# Reshaping a minibinder against a sigma-70 subunit

The target is an RNA polymerase sigma-70 subunit from Planctomycetota, or possibly one domain of it. The binding site is a largely helical surface where hydrophobic side chains lie among histidines and arginines. All structures and binding outcomes here are computed predictions, with no assay behind them.

Target sequence: MDDPANLSTAVLAKQIIEDDAGAFAVLMKRYHAFVYGICFAILKHRQDAEDATQETFSRVLRYLDRWDPRRPFEPWLATVAGNRSRSHLAKRRMHSPLTESAEPQSSAMTQSLAASAFEEEIRLAMQGLTDRQRTAFELFHQSELSYEEISKRMDCPIGTVKTLVHRARKGMIESLREREVLQNQGTNPKRRRAS

Starting binder: SDAHEANVLQLIKLLLIYVEQLDDEIRDLRERIASGEDGNEEALEEEIEDLFAEGQRALDQAESLAENGGLDEENKEEKLRQVEISRQRHNAV

The binder has 93 residues, so three-digit positions always belong to the target. Its first helix lies against Phe118, Phe137, His141, His166, Arg169 and Ile173, while its second meets Arg177 and Leu182. Each mutant is built on and compared with the baseline, the best design so far.

## Mutant 1

The substitutions are Gln10→His and Leu15→Tyr in helix 1, with Ala58→Ile and Leu65→Trp in helix 2. Gln10 contacts target His141, Ala58 grazes Arg177, and both leucines touch Leu182, with Leu15 also reaching Ile173 and Leu65 reaching Phe118.

By the model, this mutant is much less likely to bind, and it is dropped. No reliable pose emerges. Bulkier side chains may crowd the interface, though none can be singled out.

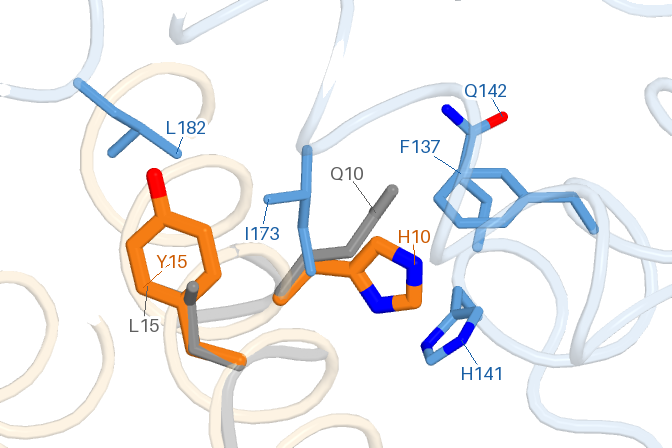
Gln10→His and Leu15→Tyr on the baseline pose near Phe137, His141, Ile173 and Leu182, with old side chains gray, new ones orange and target residues blue. Only one of the repeated predictions is pictured each time, with dashes for its possible hydrogen bonds; some don't hold up in repeat predictions, and the text doesn't count them.

## Mutant 2

Gln21→Met replaces a hydrogen-bond partner of target His166, and Glu54→Arg reverses a charge that pairs with Arg177.

The pair is predicted to be tolerated, without gain, so the baseline stays. The binder adopts a different pose, with Met21 against Phe137, Arg169, Met172 and Ile173. Arg54 sits beside the similarly charged Arg177 but pairs with Glu180. The new contacts may offset the lost ones.

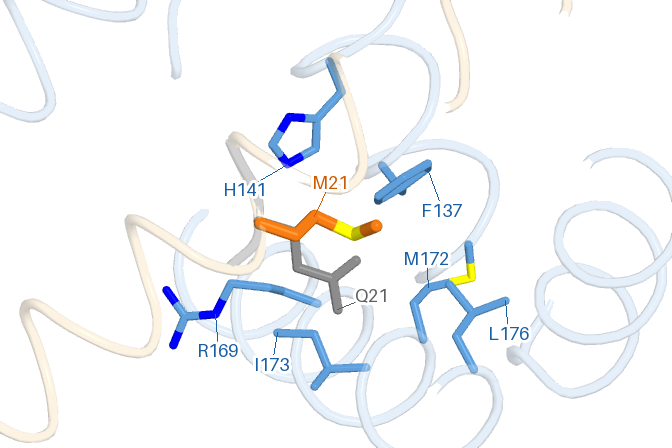
Gln21→Met among target Phe137, Arg169, Met172 and Ile173.

## Mutant 3

Leu14→Tyr and Tyr18→Asp alter the middle of helix 1. Leu14 nestles among target Phe137, Arg169, Met172 and Ile173, and Tyr18 also rests on Ile173.

Together they are predicted to be severely damaging and are discarded. The binder cannot be placed with confidence. Tyrosine may be too large for the leucine's niche, or aspartate may put a charge against a nonpolar surface.

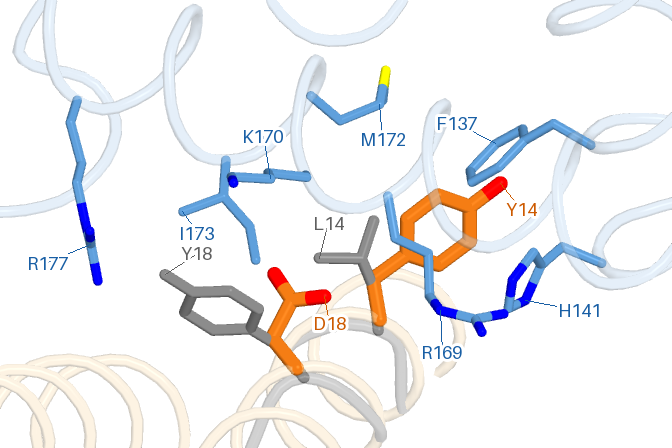
Leu14→Tyr and Tyr18→Asp on the baseline pose, near target Phe137, Arg169, Met172 and Ile173.

## Mutant 4

Asn7→Pro and Lys13→Arg fall earlier in helix 1, where Asn7 touches target Phe118 and Lys13 touches His141.

This mutant is predicted to bind much more tightly and becomes the baseline. Pro7 fits against Ala115, Phe118 and Glu119, while Arg13 only brushes His141. As the pose shifts, binder Leu11 gains Ile122 and His4 loses its contacts. Proline often disrupts helices, but near the start of this one its compact ring may suit the surface. Its effect cannot be separated from the arginine's.

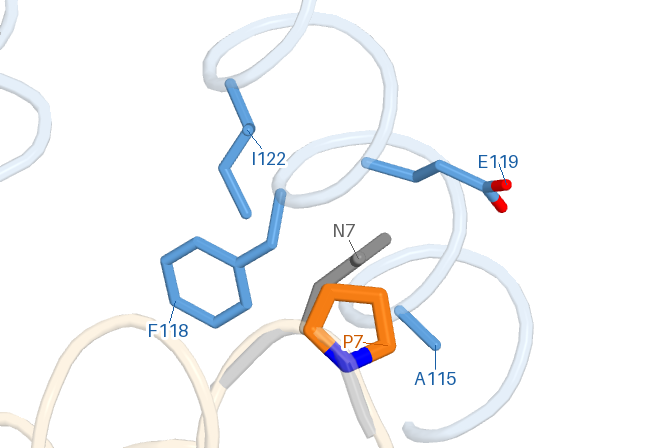
Asn7→Pro beside target Ala115, Phe118, Glu119 and Ile122.

## Mutant 5

Glu31→Asp shortens a side chain that pairs with target Arg59 and Arg84 and touches target Val80. Gln61→His replaces one that hydrogen-bonds to Arg177 and lies against Leu182.

The model rates binding as much less likely, and neither is kept. With no dependable pose, the cause is uncertain, although a rigid histidine might miss glutamine's hydrogen bond.

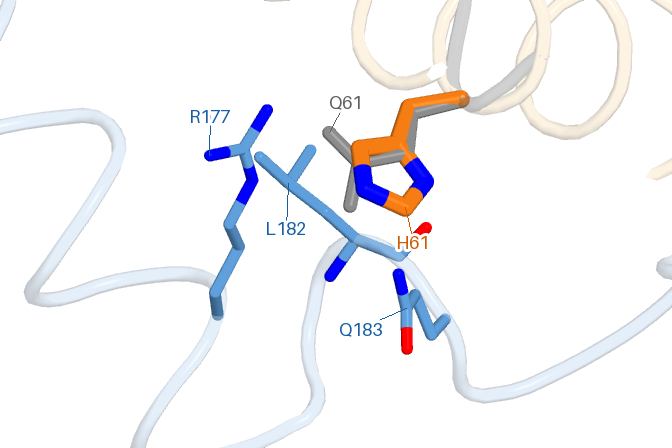
Gln61→His on the baseline pose, near target Arg177, Leu182 and Gln183.

## Mutant 6

Ser64→Ala removes a hydroxyl from a residue that skims target Gln185. Arg81→Phe changes a helix 3 residue with no lasting target contact.

Predicted binding is much weaker, so the baseline holds. Ala64 makes no stable contact, while Phe81 meets target Tyr63, Arg66 and Trp76. The pose shifts, and binder Glu25 loses a hydrogen bond to His166. The new aromatic contact may pull the binder out of its better fit.

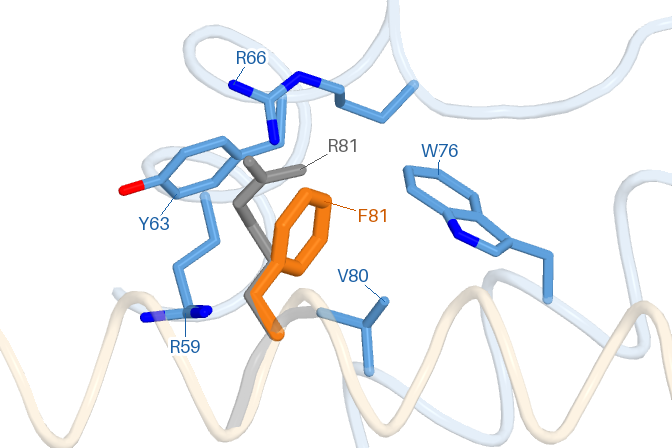
Arg81→Phe beside target Tyr63, Arg66 and Trp76.

## Mutant 7

Glu31→Gln neutralizes the partner of target Arg59 and Arg84, and Glu73→Asn changes a helix 3 residue outside the interface.

Predicted binding is about the same, and neither is adopted. In the shifted pose, neither new residue steadily touches the target, which suggests that the Glu31 salt bridges are dispensable.

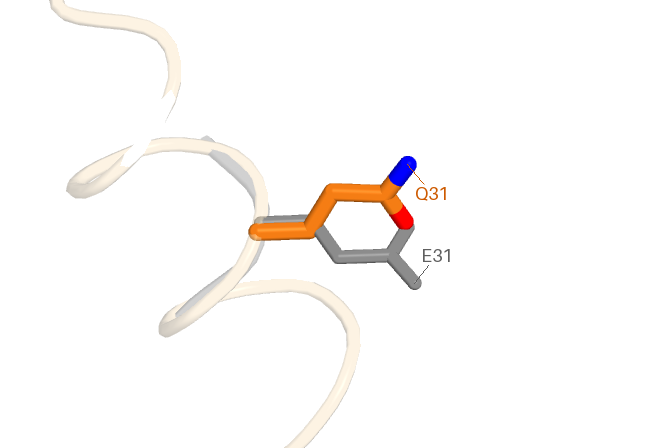
Glu31→Gln, with no target residue close enough to draw.

## Mutant 8

Gln21→Asp and Gln61→Glu introduce two acids. In the baseline, Gln21 hydrogen-bonds to target His166 and Arg169, and Gln61 to Arg177.

The pair is predicted to be advantageous and is carried forward. Asp21 keeps the His166 bond and forms a salt bridge with Arg169, while Glu61 forms one with Arg177 and stays against Leu182. The pose shifts, and binder Glu67 pairs with target Arg93. The likely benefit is charge attraction added where polar contacts already exist.

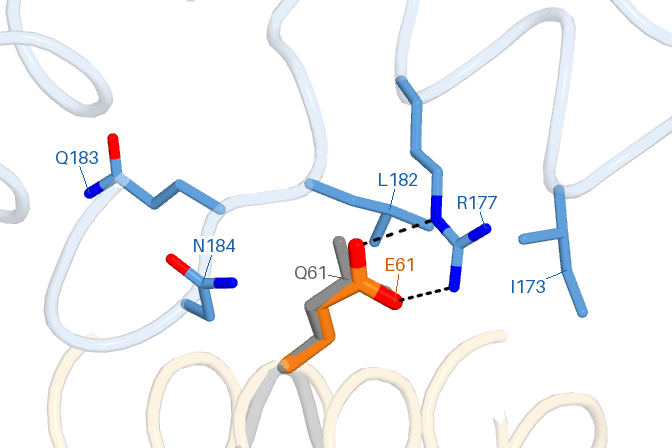
Gln61→Glu near target Ile173, Arg177 and Leu182.

## Mutant 9

Val8→Asn changes a residue resting on target Phe118, and Gln10→Ile one that lightly touches Ile122 and Gln142.

The mutant is predicted to bind much more weakly and is set aside. Asn8 loses Phe118 and Ile10 only grazes Ile122, although binder Ile17 gains Phe140. Losing valine's nonpolar cover over Phe118 is a plausible cause.

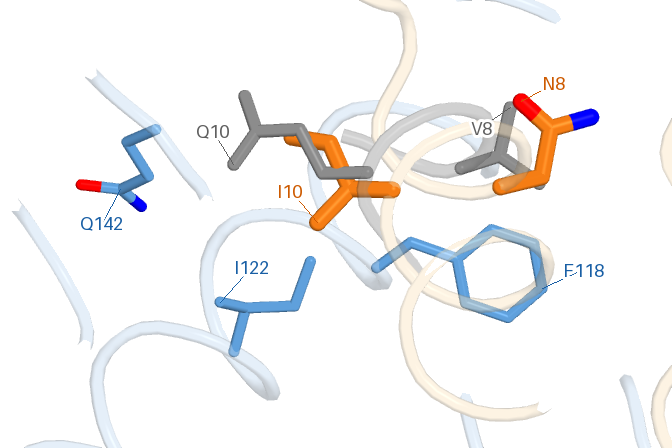
Val8→Asn and Gln10→Ile near target Phe118, Ile122 and Gln142.

## Mutant 10

This mutant combines His4→Asp, Glu5→Gln, Ile17→Phe and Ser64→Ala. His4 and Glu5 have no stable target contacts, Ile17 lies against Arg169, and Ser64 skims target Arg86 and Gln183.

Tighter binding is predicted, and all four join the baseline. Phe17 spans Phe140, His141 and Arg169, and binder Gln10 settles against Ile122. The other three new residues touch the target faintly or not at all. The broad aromatic ring is an appealing explanation, but it is not tested alone.

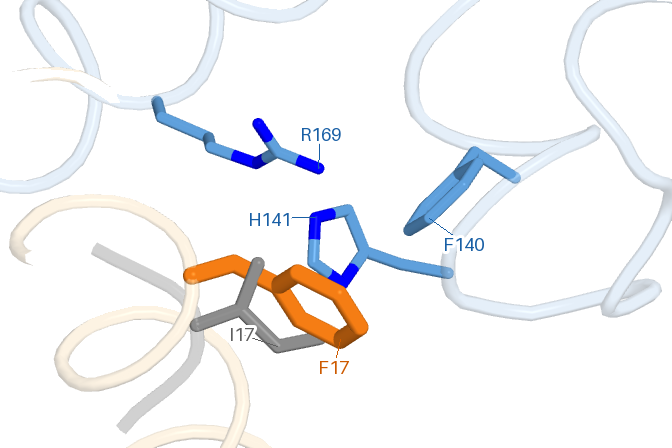
Ile17→Phe beside target Phe140, His141 and Arg169.

## Mutant 11

Asp4→Phe replaces a residue that brushes target Ser112 and Ala115, and Asp60→His one with no regular target partner.

The model finds binding about equally likely, leaving the baseline in place. Phe4 grazes Gln111 and Ala115, His60 grazes Gln185, and binder Gln10 leaves Ile122 as the pose shifts. Both substituted positions seem too peripheral to matter much.

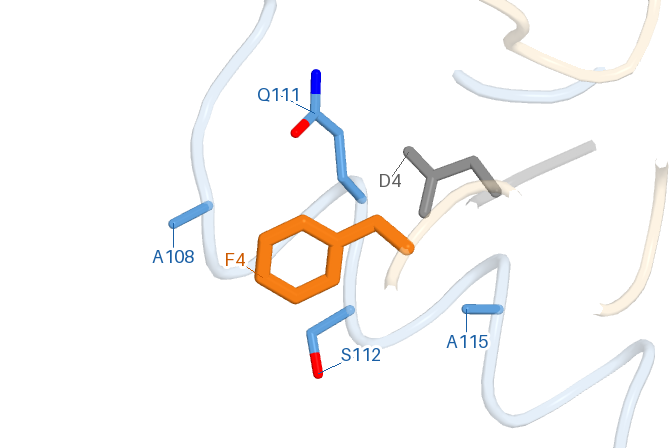
Asp4→Phe near target Gln111, Ser112 and Ala115.

## Mutant 12

Gln10→Lys and Leu11→Tyr change neighbors that both touch target Ile122, with Leu11 also contacting Phe118.

Binding is predicted to weaken, and the pair is dropped. Tyr11 reaches Phe118, Ile173 and Leu176, but neither new residue holds Ile122, and binder Leu15 loses Leu182 in the shifted pose. The larger tyrosine may disturb the surrounding fit.

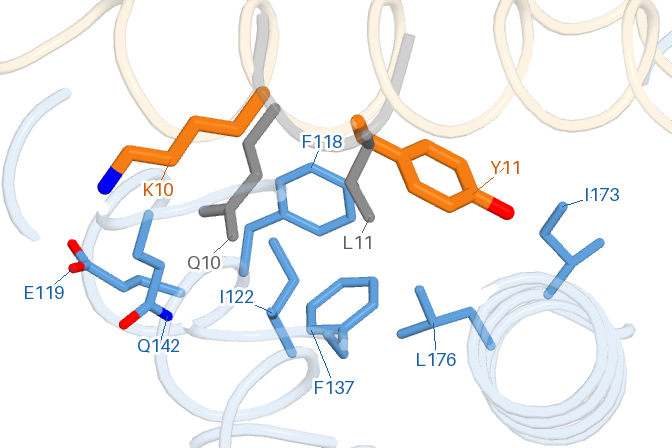
Gln10→Lys and Leu11→Tyr near target Phe118, Ile122, Ile173 and Leu176.

## Mutant 13

Glu54→Trp and Arg57→Met remove two charges near target Arg177, the first attracted to it and the second repelled.

The combination is predicted to be damaging and is not kept. Trp54 lies on Thr187, Asn188 and Pro189, while Met57 makes only glancing contacts. The shift brings binder Gln10 from Ile122 to Gln142, separates Leu15 from Ile173 and breaks Arg13's hydrogen bond to the His141 backbone. These losses, with the salt bridge, may outweigh the gains.

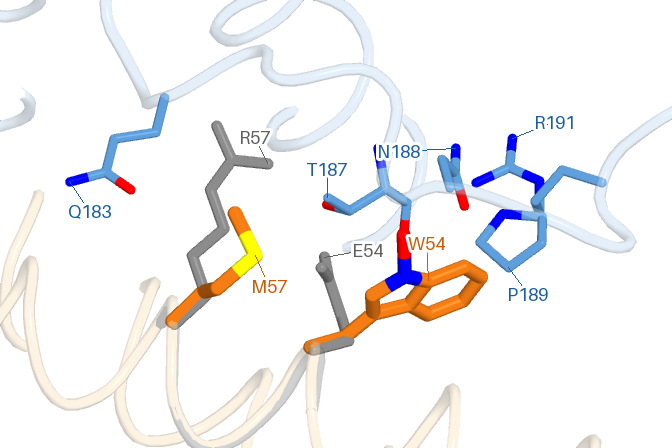
Glu54→Trp and Arg57→Met near target Gln183, Thr187, Asn188 and Pro189.

## Mutant 14

Asp21→Leu and Glu25→Asp accompany Arg57→His and Glu61→Arg. Asp21 engages target His166 and Arg169, Glu25 skims His166, Arg57 lies along Arg177, and Glu61 pairs with that arginine.

Much weaker binding is predicted, so the baseline stands. In a different pose, Leu21 meets Phe137, His141, Arg169 and Ile173, and Asp25 pairs with Arg169. His57 disengages, while Arg61 hydrogen-bonds to the backbone of Val181 and Leu182. Removing the acids at 21 and 61 probably contributes.

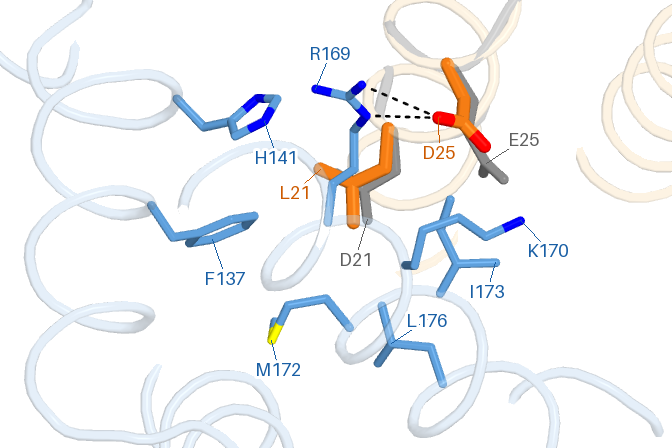
Asp21→Leu and Glu25→Asp near target Phe137, His141, Arg169 and Ile173.

## Mutant 15

Gln10→Phe enlarges a residue touching target Ile122, and Glu61→Asp shortens the acid paired with Arg177.

This pair is predicted to be tolerated but no better, and it is not adopted. Phe10 contacts Ile122, Phe137 and His141, while Asp61 keeps Leu182 but loses the salt bridge. Extra packing may compensate, or a nearby negative charge may suffice.

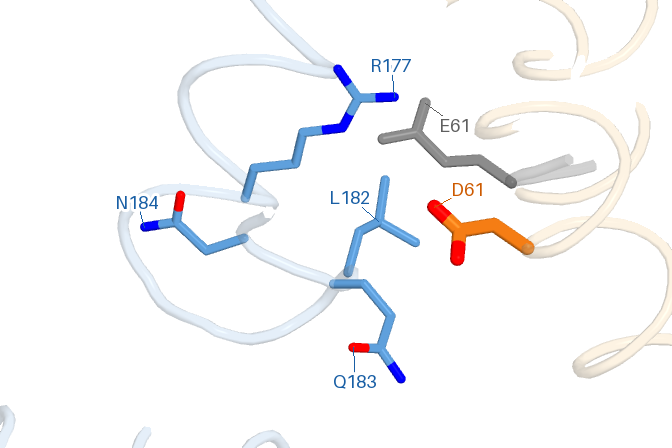
Glu61→Asp near target Arg177 and Leu182.

## Mutant 16

Phe17→Tyr adds a hydroxyl to the ring lying on target Phe140, His141 and Arg169. Asp21→Val replaces the acid that engages His166 and Arg169.

The model makes this mutant far less likely to bind, and it is discarded. Although the pose shifts, both residues keep their neighbors. Valine, however, can form neither the hydrogen bond nor the salt bridge, a likely cost to which the new hydroxyl may add.

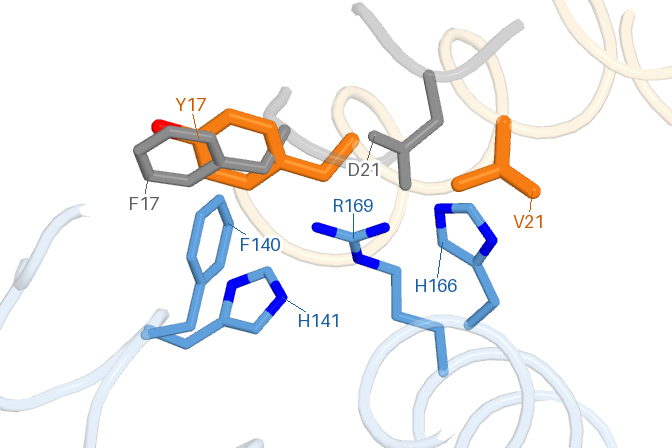
Phe17→Tyr and Asp21→Val beside target Phe140, His141, His166 and Arg169.

## Mutant 17

Phe17→Leu trims the side chain against target Phe140, His141 and Arg169, and Arg57→Tyr removes the positive charge beside Arg177.

Predicted binding hardly changes, and the baseline remains. Leu17 keeps Phe140 and Arg169 but loses His141, while Tyr57 lies on Arg177 and hydrogen-bonds to Asn184. Binder Glu25 gains a bond to His166, but Gln10 and Arg13 lose contacts. Gains and losses may cancel.

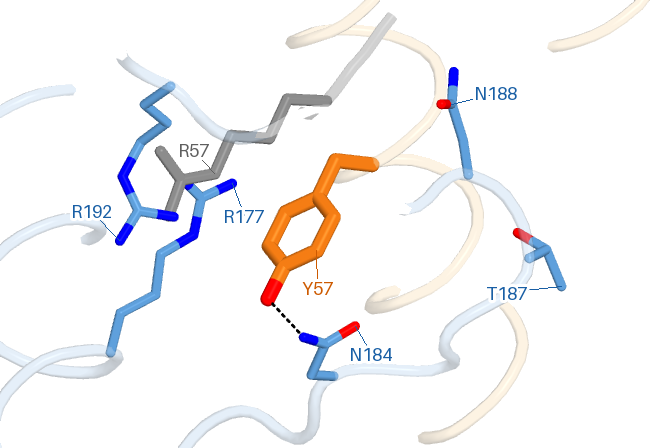
Arg57→Tyr near target Arg177, Asn184 and Thr187.

## Mutant 18

Val8→Thr puts a hydroxyl on a side chain touching target Phe118, and Glu61→Lys reverses the charge paired with Arg177.

The pair is predicted to be strongly damaging and is rejected. Thr8 scarcely reaches Phe118. Lys61 keeps Leu182 but trades the salt bridge for a bond to the Gln183 backbone. In the shifted pose, binder Gln10 loses Ile122 and Tyr18 loses Lys170. Added polarity, charge reversal or both could be responsible.

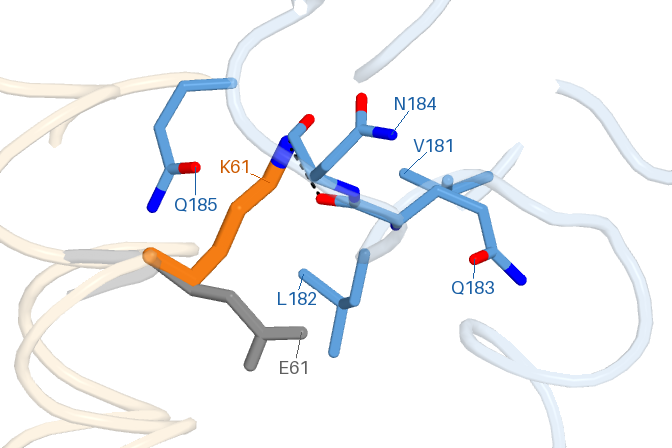
Glu61→Lys near target Val181, Leu182 and Gln183.

## The resulting design

The best design overall is mutant 10, predicted to bind much more tightly than the start, with a confidently modelled interface. It carries His4→Asp, Glu5→Gln, Asn7→Pro, Lys13→Arg, Ile17→Phe, Gln21→Asp, Gln61→Glu and Ser64→Ala.

Final binder: SDADQAPVLQLIRLLLFYVEDLDDEIRDLRERIASGEDGNEEALEEEIEDLFAEGQRALDEAEALAENGGLDEENKEEKLRQVEISRQRHNAV

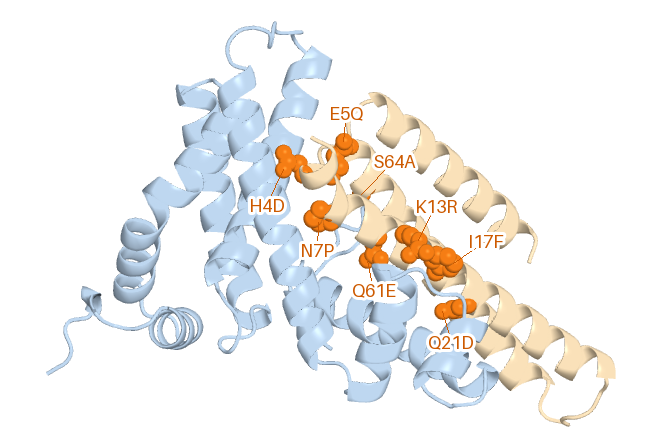
The final complex, with the target pale blue, the binder pale orange and substituted side chains as orange spheres.

## What this target wants

Because every mutant combines substitutions, preferences at single positions are inferences. The predictions favor a closely fitted nonpolar face on helix 1: Pro7, Val8 and Leu11 around target Phe118, and Leu14, Leu15 and Tyr18 around Ile173, supported by Leu65 from helix 2. Position 17 suits a hydrophobic side chain reaching Phe140, either phenylalanine or possibly leucine, while Arg13 hydrogen-bonds to His141.

Beside that face, they favor acids opposite the target's arginines: Asp21 at His166 and Arg169, and Glu61 at Arg177. Glu54 also pairs with Arg177 but appears more replaceable, and binder positions 4, 60 and 73 seem permissive.

The predictions disfavor mutants with polar residues at position 8, aromatic rings replacing the interface leucines, aspartate at 18, or histidine, lysine or arginine at 61. Hydrophobic replacements at 21 bring no predicted gain, and mutants that reach outlying surfaces with large rings at 54 or 81 are predicted to bind more weakly despite their new contacts.